The starting design is a nanobody (VHH) with no reliably predicted position on its target, an NlpC/P60 domain-containing protein from the Terrabacteria group. Every structure and binding outcome here is computed, not measured.

Target: MEVQAAPTYDAAADAEPVVSESVAYEGGSDTVSRAYACLGAPYVWGGVGPNGYDCSGLVSYCLTGQHTRLGTTYTFMGWPQVSDPQPGDVCVNWSHTGIYIGGGQMIHAADYGTGVIIGPVQSGMIIVRY

Starting nanobody: QVQLQESGGGLVQAGGSLRLSCAASGSTFSNWILTWYRQAPGKQREWVATMFSDGSEKYASSVEGRFTLSRDNAKNTVYLQMNSLKPEDTAVYYCNLFLNDVLYWGQGTQVTVSS

Co-folded model of the target and the binder:
């Protein structure tokens, strides 16, 4: 029997009310700040910045502050899944990834021509913590 | 503690303009990030524009050139000037504020653009 590693994130449930974000996770502020600063950057296959990012290259930069590849979606899928998503956590499935910013939203390098945008956490994603 | 209040929504004809306001109660707004989102019925919430505390701005491609951010620091208010409005801009518009690792949301203001 194959069982999914964990339940997927439900963006609709998280999007409704004012979210009270306690100070339980301090490690995310630099990650989130870097993610917001990347908005508008182009999508570049293999990109880890500063001139463009692919999805896991953006996440790698945001988490480390370095323009190097920390991992891919396969790497991130292996990280500890969290039940209490916080800004700075990683949204991931086997094919795509982004930085969770709260309220059911993530910053991600979406696709060619679109680049780095804020968009909803996608159906089928889990949220993991570096 | 911070609270956000959006205002300025309403009904407008296509090609018209509206200015939305997001007013924040609180002390100092250093190192903040303010983002406008919109959500139309049956659709996912969509990013519109983001203003940083240093005055820099970023826009979604669907609104760039038509929408403009500005601010009044004395009133702790960020504005979204929406020009050349289209029926596709019809949505509830929300602001949120990322401040001191906390995310605050407003309750939203309805914008309806009739053809």
């Amino acid at each position: 029997m194959e069982v999914q590693a964990a339940p997927t994130y439900d963006a609709a449930a998280d999007a409704e009310p004012v979210v009270s974000e306690s100070v339980a996770y301090e490690g995310g502020s630099d990650t989130v700040s870097r993610a917001y600063a990347c908005l508008g950057a182009p999508y570049v296959w293999g990109g880890v910045g500063p001139n463009g990012y692919d999805c896991s290259g953006l996440v790698s930069y945001c988490l480390t502050g370095q323009h190097t590849r920390l991992g891919t979606t396969y790497t991130f899928m292996g990280w500890p899944q969290v039940s209490d998503p916080q800004p700075g956590d990683v949204c991931v499935n086997w094919s795509h990834t982004g930085i969770y910013i709260g309220g059911g939203q993530m910053i991600h390098a979406a696709d060619y021509g679109t680049g780095v945008i804020i968009g909803p956490v996608q159906s089928g994603m889990i949220i993991v913590r570096y | 503690q911070v609270q956000l209040q959006e205002s300025g929504g309403g009904l407008v004809q296509a090609g018209g303009s509206l200015r939305l306001s997001c007013a924040a109660s609180g002390s100092t707004f250093s190192n903040w990030i303010l983002t406008w989102y919109r959500q139309a019925p049956g659709k996912q919430r969509e990013w519109v524009a983001t203003m940083f505390s240093d005055g820099s701005e970023k826009y979604a491609s669907s609104v760039e050139g038509r929408f403009t951010l500005s601010r009044d620091n004395a009133k702790n208010t960020v504005y979204l000037q929406m020009n050349s409005l289209k029926p596709e801009d019809t949505a509830v518009y929300y602001c949120n504020l990322f401040l001191n690792d906390v995310l605050y949301w407003g309750q939203g203001t309805q914008v309806t653009v009739s053809s």

Numbering is sequential along each chain, without an antibody scheme. All swaps are in the binder.

## Mutant 1: T35Q+T50Y

Two small threonines, in CDR1 and CDR2, become glutamine and tyrosine. Neither has a known target partner beforehand. The pair is computed to be unfavorable against the start. The binder remains unplaced, so contacts cannot explain why.

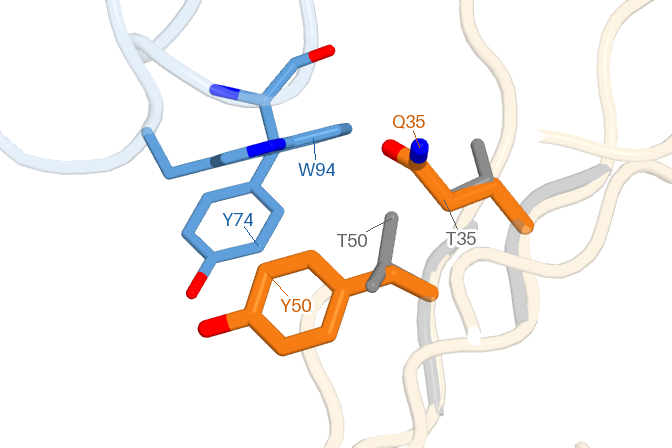
T35Q+T50Y near target Y74 and W94, with the old binder overlaid on the new pose (old side chains gray, new ones orange, target blue). Here and below, any dashes link polar atoms that lie close in one sampled model; the text goes by what most predictions agree on, which may be fewer bonds.

## Mutant 2: I33Y+V102M

Branched side chains in CDR1 and CDR3, both without assignable contacts, give way to an aromatic ring and a flexible methionine. This is computed to be unfavorable, and there is still no dependable pose to interpret.

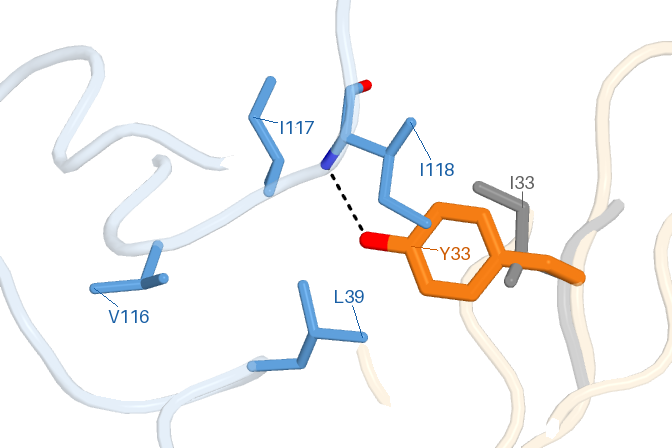
I33Y near target L39, I117 and I118, with the old binder overlaid on the new pose.

## Mutant 3: T50S+F98Y

Binder T50 loses a methyl group and F98 in CDR3 gains a hydroxyl, with no established contacts for either. The combination is computed to be unfavorable. Placement stays uncertain.

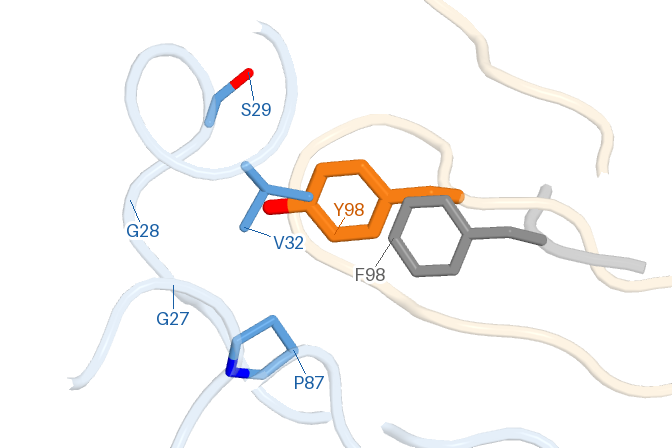
F98Y with target S29, V32 and P87.

## Mutant 4: F52W+D101E

These swaps enlarge a CDR2 aromatic and lengthen a CDR3 acid, again without known partners. Together they are computed to be unfavorable. No clear pose emerges, and the start remains the running best.

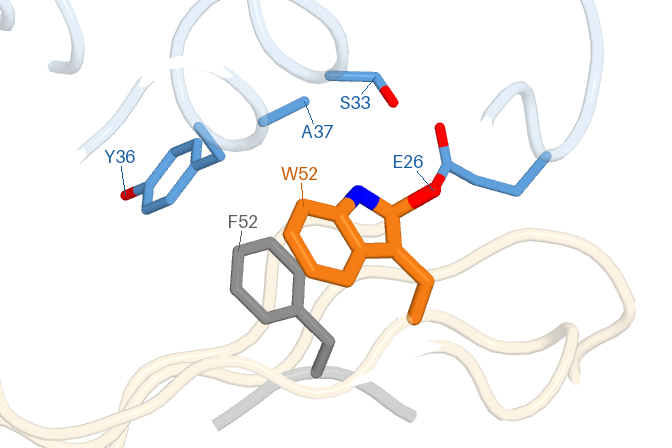
F52W beside target S33, Y36 and A37.

## Mutant 5: F52L+K58R

In CDR2 of the unplaced binder, a ring becomes leucine and a lysine becomes arginine. The mutant is computed to be strongly favorable and becomes the running best.

There is now a well-defined pose. Binder L52 rests against target Y36, while R58 lies along target L39 and hydrogen bonds to its backbone. Leucine may fit beside the tyrosine better than a bulky ring, and arginine is a good donor to backbone carbonyls. Neither swap can be credited alone.

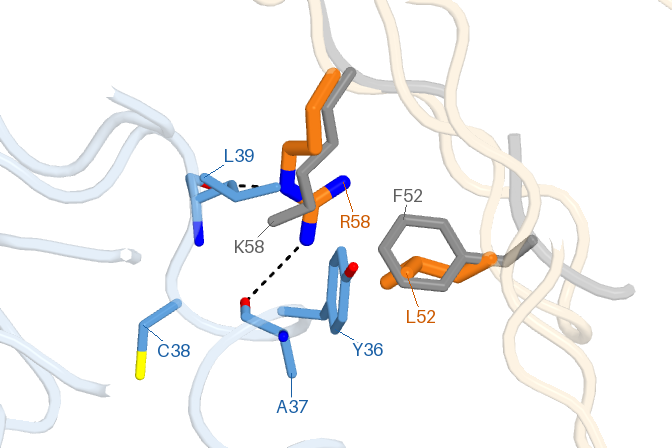
F52L+K58R along target Y36 through L39.

## Mutant 6: L103D+Y104S

In CDR3, L103 sits against target P87, while Y104 has no consistent partner. Replacing both is computed to be unfavorable.

Neither new residue holds a contact. The binder shifts, bringing its F98 against target P87 and breaking the hydrogen bond from its D101 to target S29. A charged aspartate is probably a poor cover for the nonpolar proline ring.

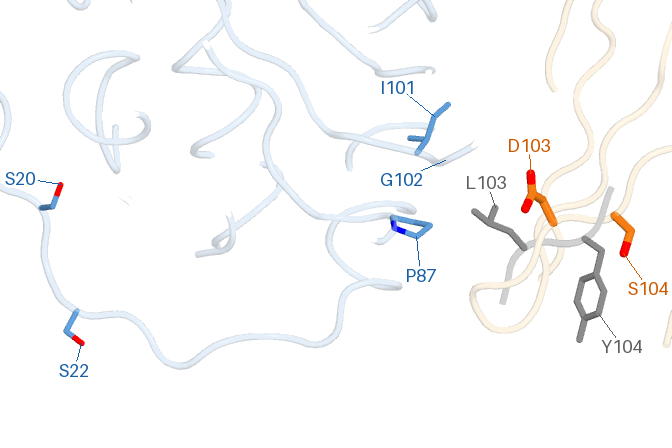
L103D+Y104S with target S20, S22 and P87.

## Mutant 7: R58K+L103D

Binder R58, which engages target L39, reverts to lysine, and L103, against target P87, becomes aspartate. This pair is computed to be strongly unfavorable.

Lysine keeps both the packing and the hydrogen bond, but the pose moves and the aspartate only grazes target P87, I101 and G102. Losing leucine is a plausible cost in both L103D mutants, though the contacts do not explain the larger penalty here.

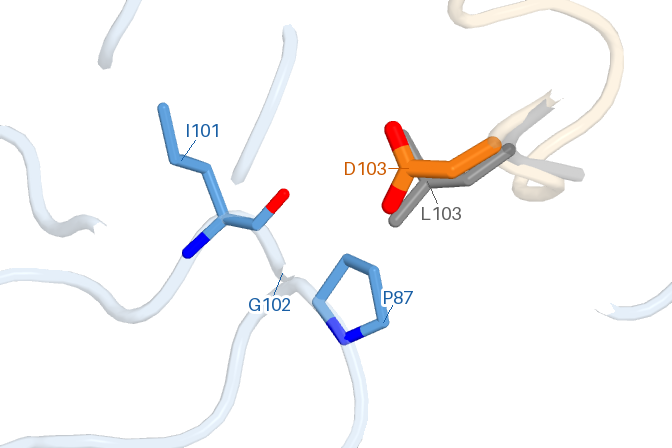
L103D near target P87, I101 and G102, with the old binder overlaid on the new pose.

## Mutant 8: F29L+D101G

Binder F29 in CDR1 has no regular target contact, whereas D101 touches and hydrogen bonds to target S29. The swaps are computed to be strongly favorable, and they join F52L+K58R in the running best.

Binder G101 now forms a backbone-to-backbone hydrogen bond with target V23, and binder L103 gains one with target E21. Glycine's flexibility probably lets CDR3 line up with this stretch like a neighboring strand. Binder L29 still has no partner, although an indirect contribution is possible.

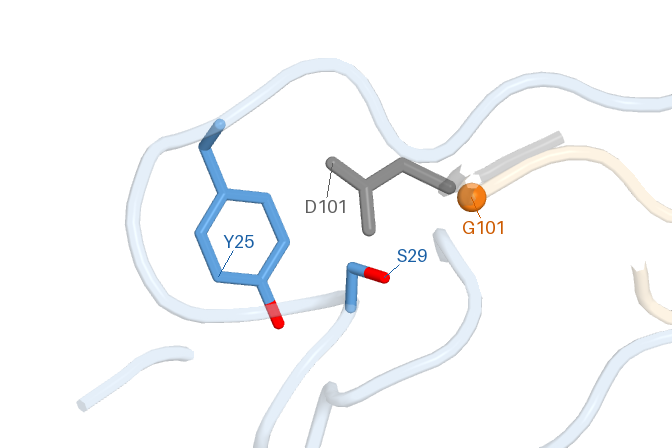
D101G beside target Y25 and S29.

## Mutant 9: G101V+Y104T

Binder G101 pairs with the backbone of target V23, and Y104 now leans on target S20. Putting beta-branched residues at both sites is computed to be strongly unfavorable.

Valine contacts target S29 instead of making the backbone bond, threonine only brushes target S20, and binder F98 loses target Y36. Valine may restrict the loop's shape, while threonine likely lacks tyrosine's reach.

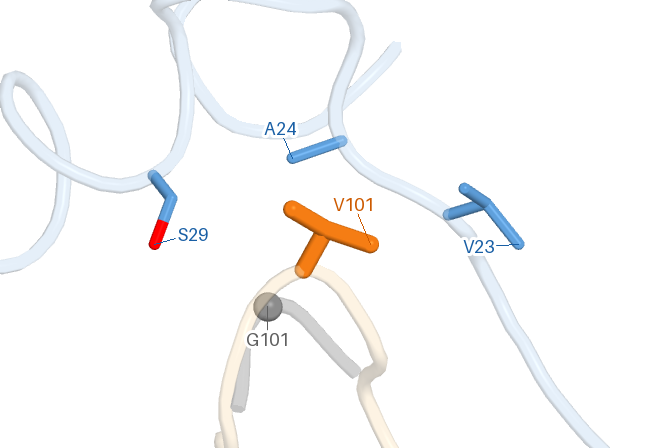
G101V with target V23, A24 and S29.

## Mutant 10: F98Y+L99Q

Binder F98 nestles against target V32 and Y36, while its neighbor L99 makes no lasting contact. Making both more polar is computed to be strongly unfavorable.

The tyrosine touches target V32 and P87, and the glutamine finds no partner. Binder R58 gains a hydrogen bond to the backbone of target A37, but binder G101 and W105 lose their backbone bonds to target V23 and V19. Accommodating the hydroxyl may pull CDR3 out of alignment.

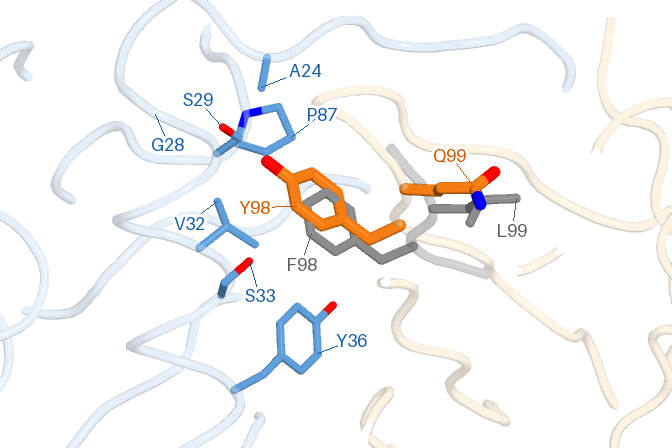
F98Y+L99Q near target V32, Y36 and P87.

## Mutant 11: F98Y+L103H

Here the ring against target V32 and Y36 changes along with binder L103, which covers target P87 and pairs with the backbone of target E21. The result is computed to be strongly unfavorable. The binder can no longer be placed reliably, perhaps because both nonpolar contacts are disturbed at once.

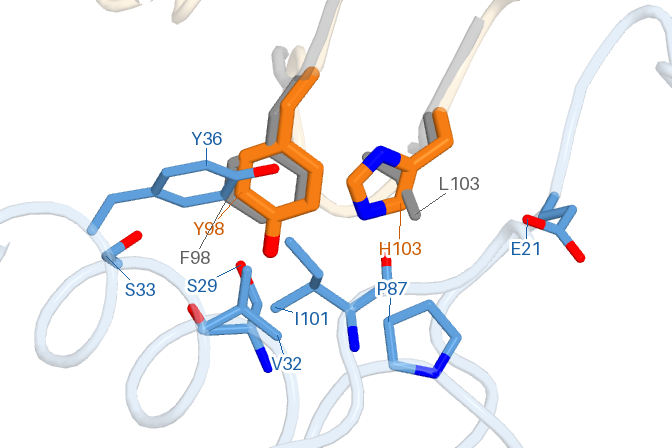
F98Y+L103H overlaid on the earlier pose, with target E21, V32, Y36 and P87.

## Mutant 12: S56I+F98Y

Binder S56 in CDR2 has no stable partner, and F98 lies against target V32 and Y36. This mutant is computed to be strongly unfavorable.

Isoleucine adds no contact, and tyrosine keeps both of the ring's partners. However, binder G101 moves its backbone bond from target V23 to A24, binder V102 meets target V23, and binder L103 and W105 lose their backbone bonds. Preserved ring packing apparently cannot make up for disrupted pairing.

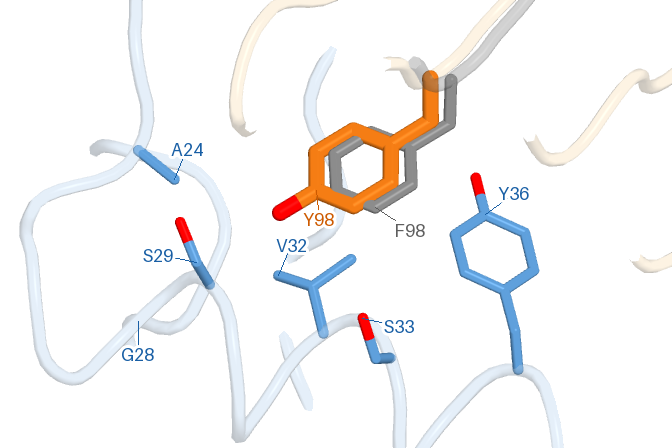
F98Y among target A24, V32 and Y36.

## Mutant 13: T28V+F98Y

Binder T28, without a regular contact in CDR1, changes together with the ring on target V32 and Y36. The effect is computed to be strongly unfavorable.

Valine stays unengaged, tyrosine retains only target V32, and the backbone bonds to target V23 and E21 disappear. Similar damage with different companion swaps points toward F98Y, though it has not been tested alone.

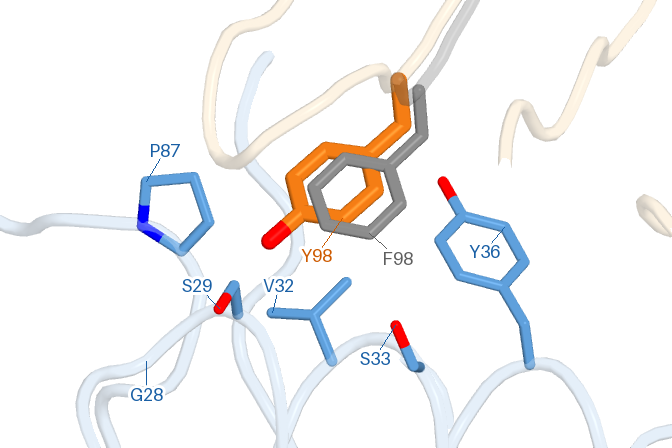
F98Y with target V32, Y36 and P87.

## Mutant 14: F98Y+N100R

Binder F98 contacts target V32 and Y36, while N100 has no persistent partner. Swapping them is computed to be unfavorable.

Tyrosine keeps only target V32, and arginine skims target S29. In the shifted pose, binder R58 bonds to the backbone of target A37 and binder L103 reaches target G102. The backbone bonds to target V23 and E21 are lost, as is binder W105's contact with target V18. The gains may partly offset these losses.

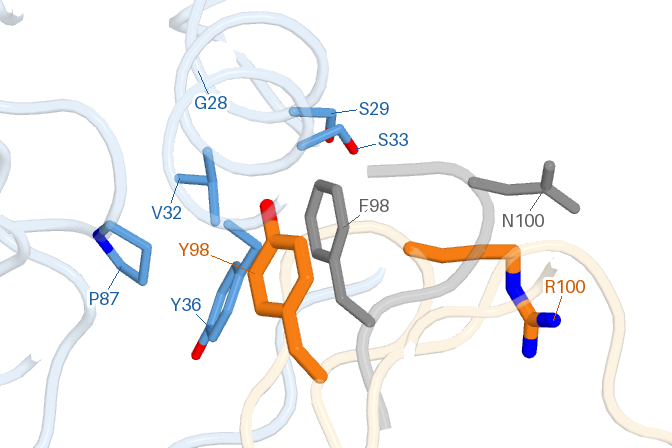
F98Y+N100R near target S29, V32 and Y36.

## Mutant 15: F98R+V102G

Arginine replaces the ring on target V32 and Y36, and glycine replaces a valine that lightly touches target S20, E21 and S22. These swaps are computed to be strongly unfavorable. No trustworthy pose remains. A charge on a nonpolar patch and a looser CDR3 could each contribute.

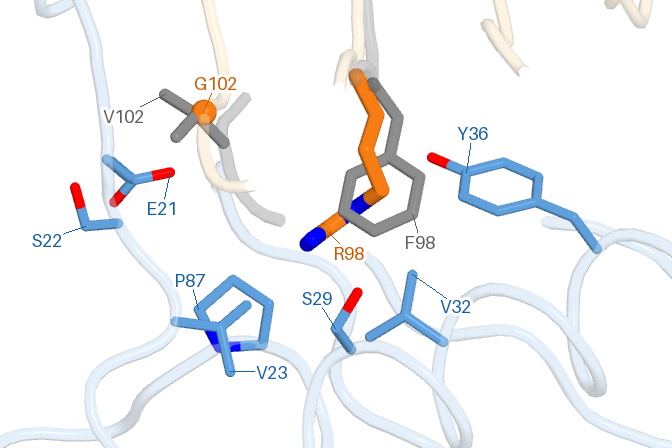
F98R+V102G overlaid on the earlier pose, with target E21, S22, V32 and Y36.

## What the predictions favor

The best design is mutant 8, carrying F29L+F52L+K58R+D101G. It has a confidently modelled interface and is computed to be far more favorable than the start.

Final nanobody: QVQLQESGGGLVQAGGSLRLSCAASGSTLSNWILTWYRQAPGKQREWVATMLSDGSERYASSVEGRFTLSRDNAKNTVYLQMNSLKPEDTAVYYCNLFLNGVLYWGQGTQVTVSS

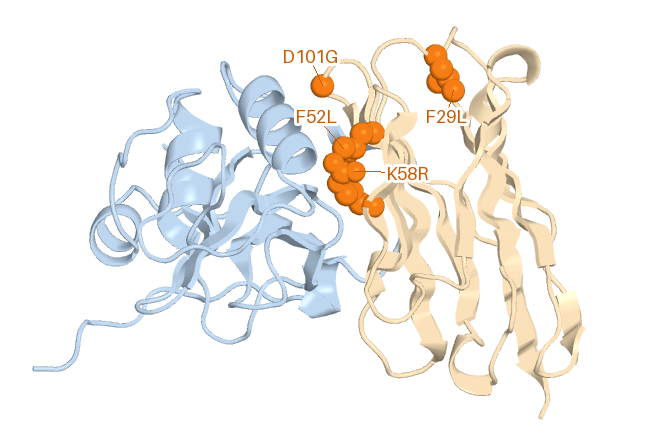
The final complex, with the target pale blue, the binder pale orange and side chains that differ from the start as orange spheres.

The predictions favor nonpolar cover around target V32, Y36 and L39, supplied by binder I33, T50, L52 and F98, with R58 hydrogen bonding to the target backbone at L39. They also favor backbone pairing of binder G101, L103 and W105 with target V23, E21 and V19, respectively. Alongside, binder L103 covers target P87 and binder Y104 rests on target S20.

The unchanged framework widens the interface. Binder Y37 and W47 set their rings against target I118 and its neighbors, and binder R45 hydrogen bonds to target G103 and Q105.

Since the swaps came in pairs, individual preferences are inferences. In the binder, the models favor leucine at 52, arginine at 58, phenylalanine at 98, glycine at 101 and leucine at 103. They disfavor polarity or charge at 98 and 103, even a single added hydroxyl, and side chains at 101 that disturb the backbone pairing.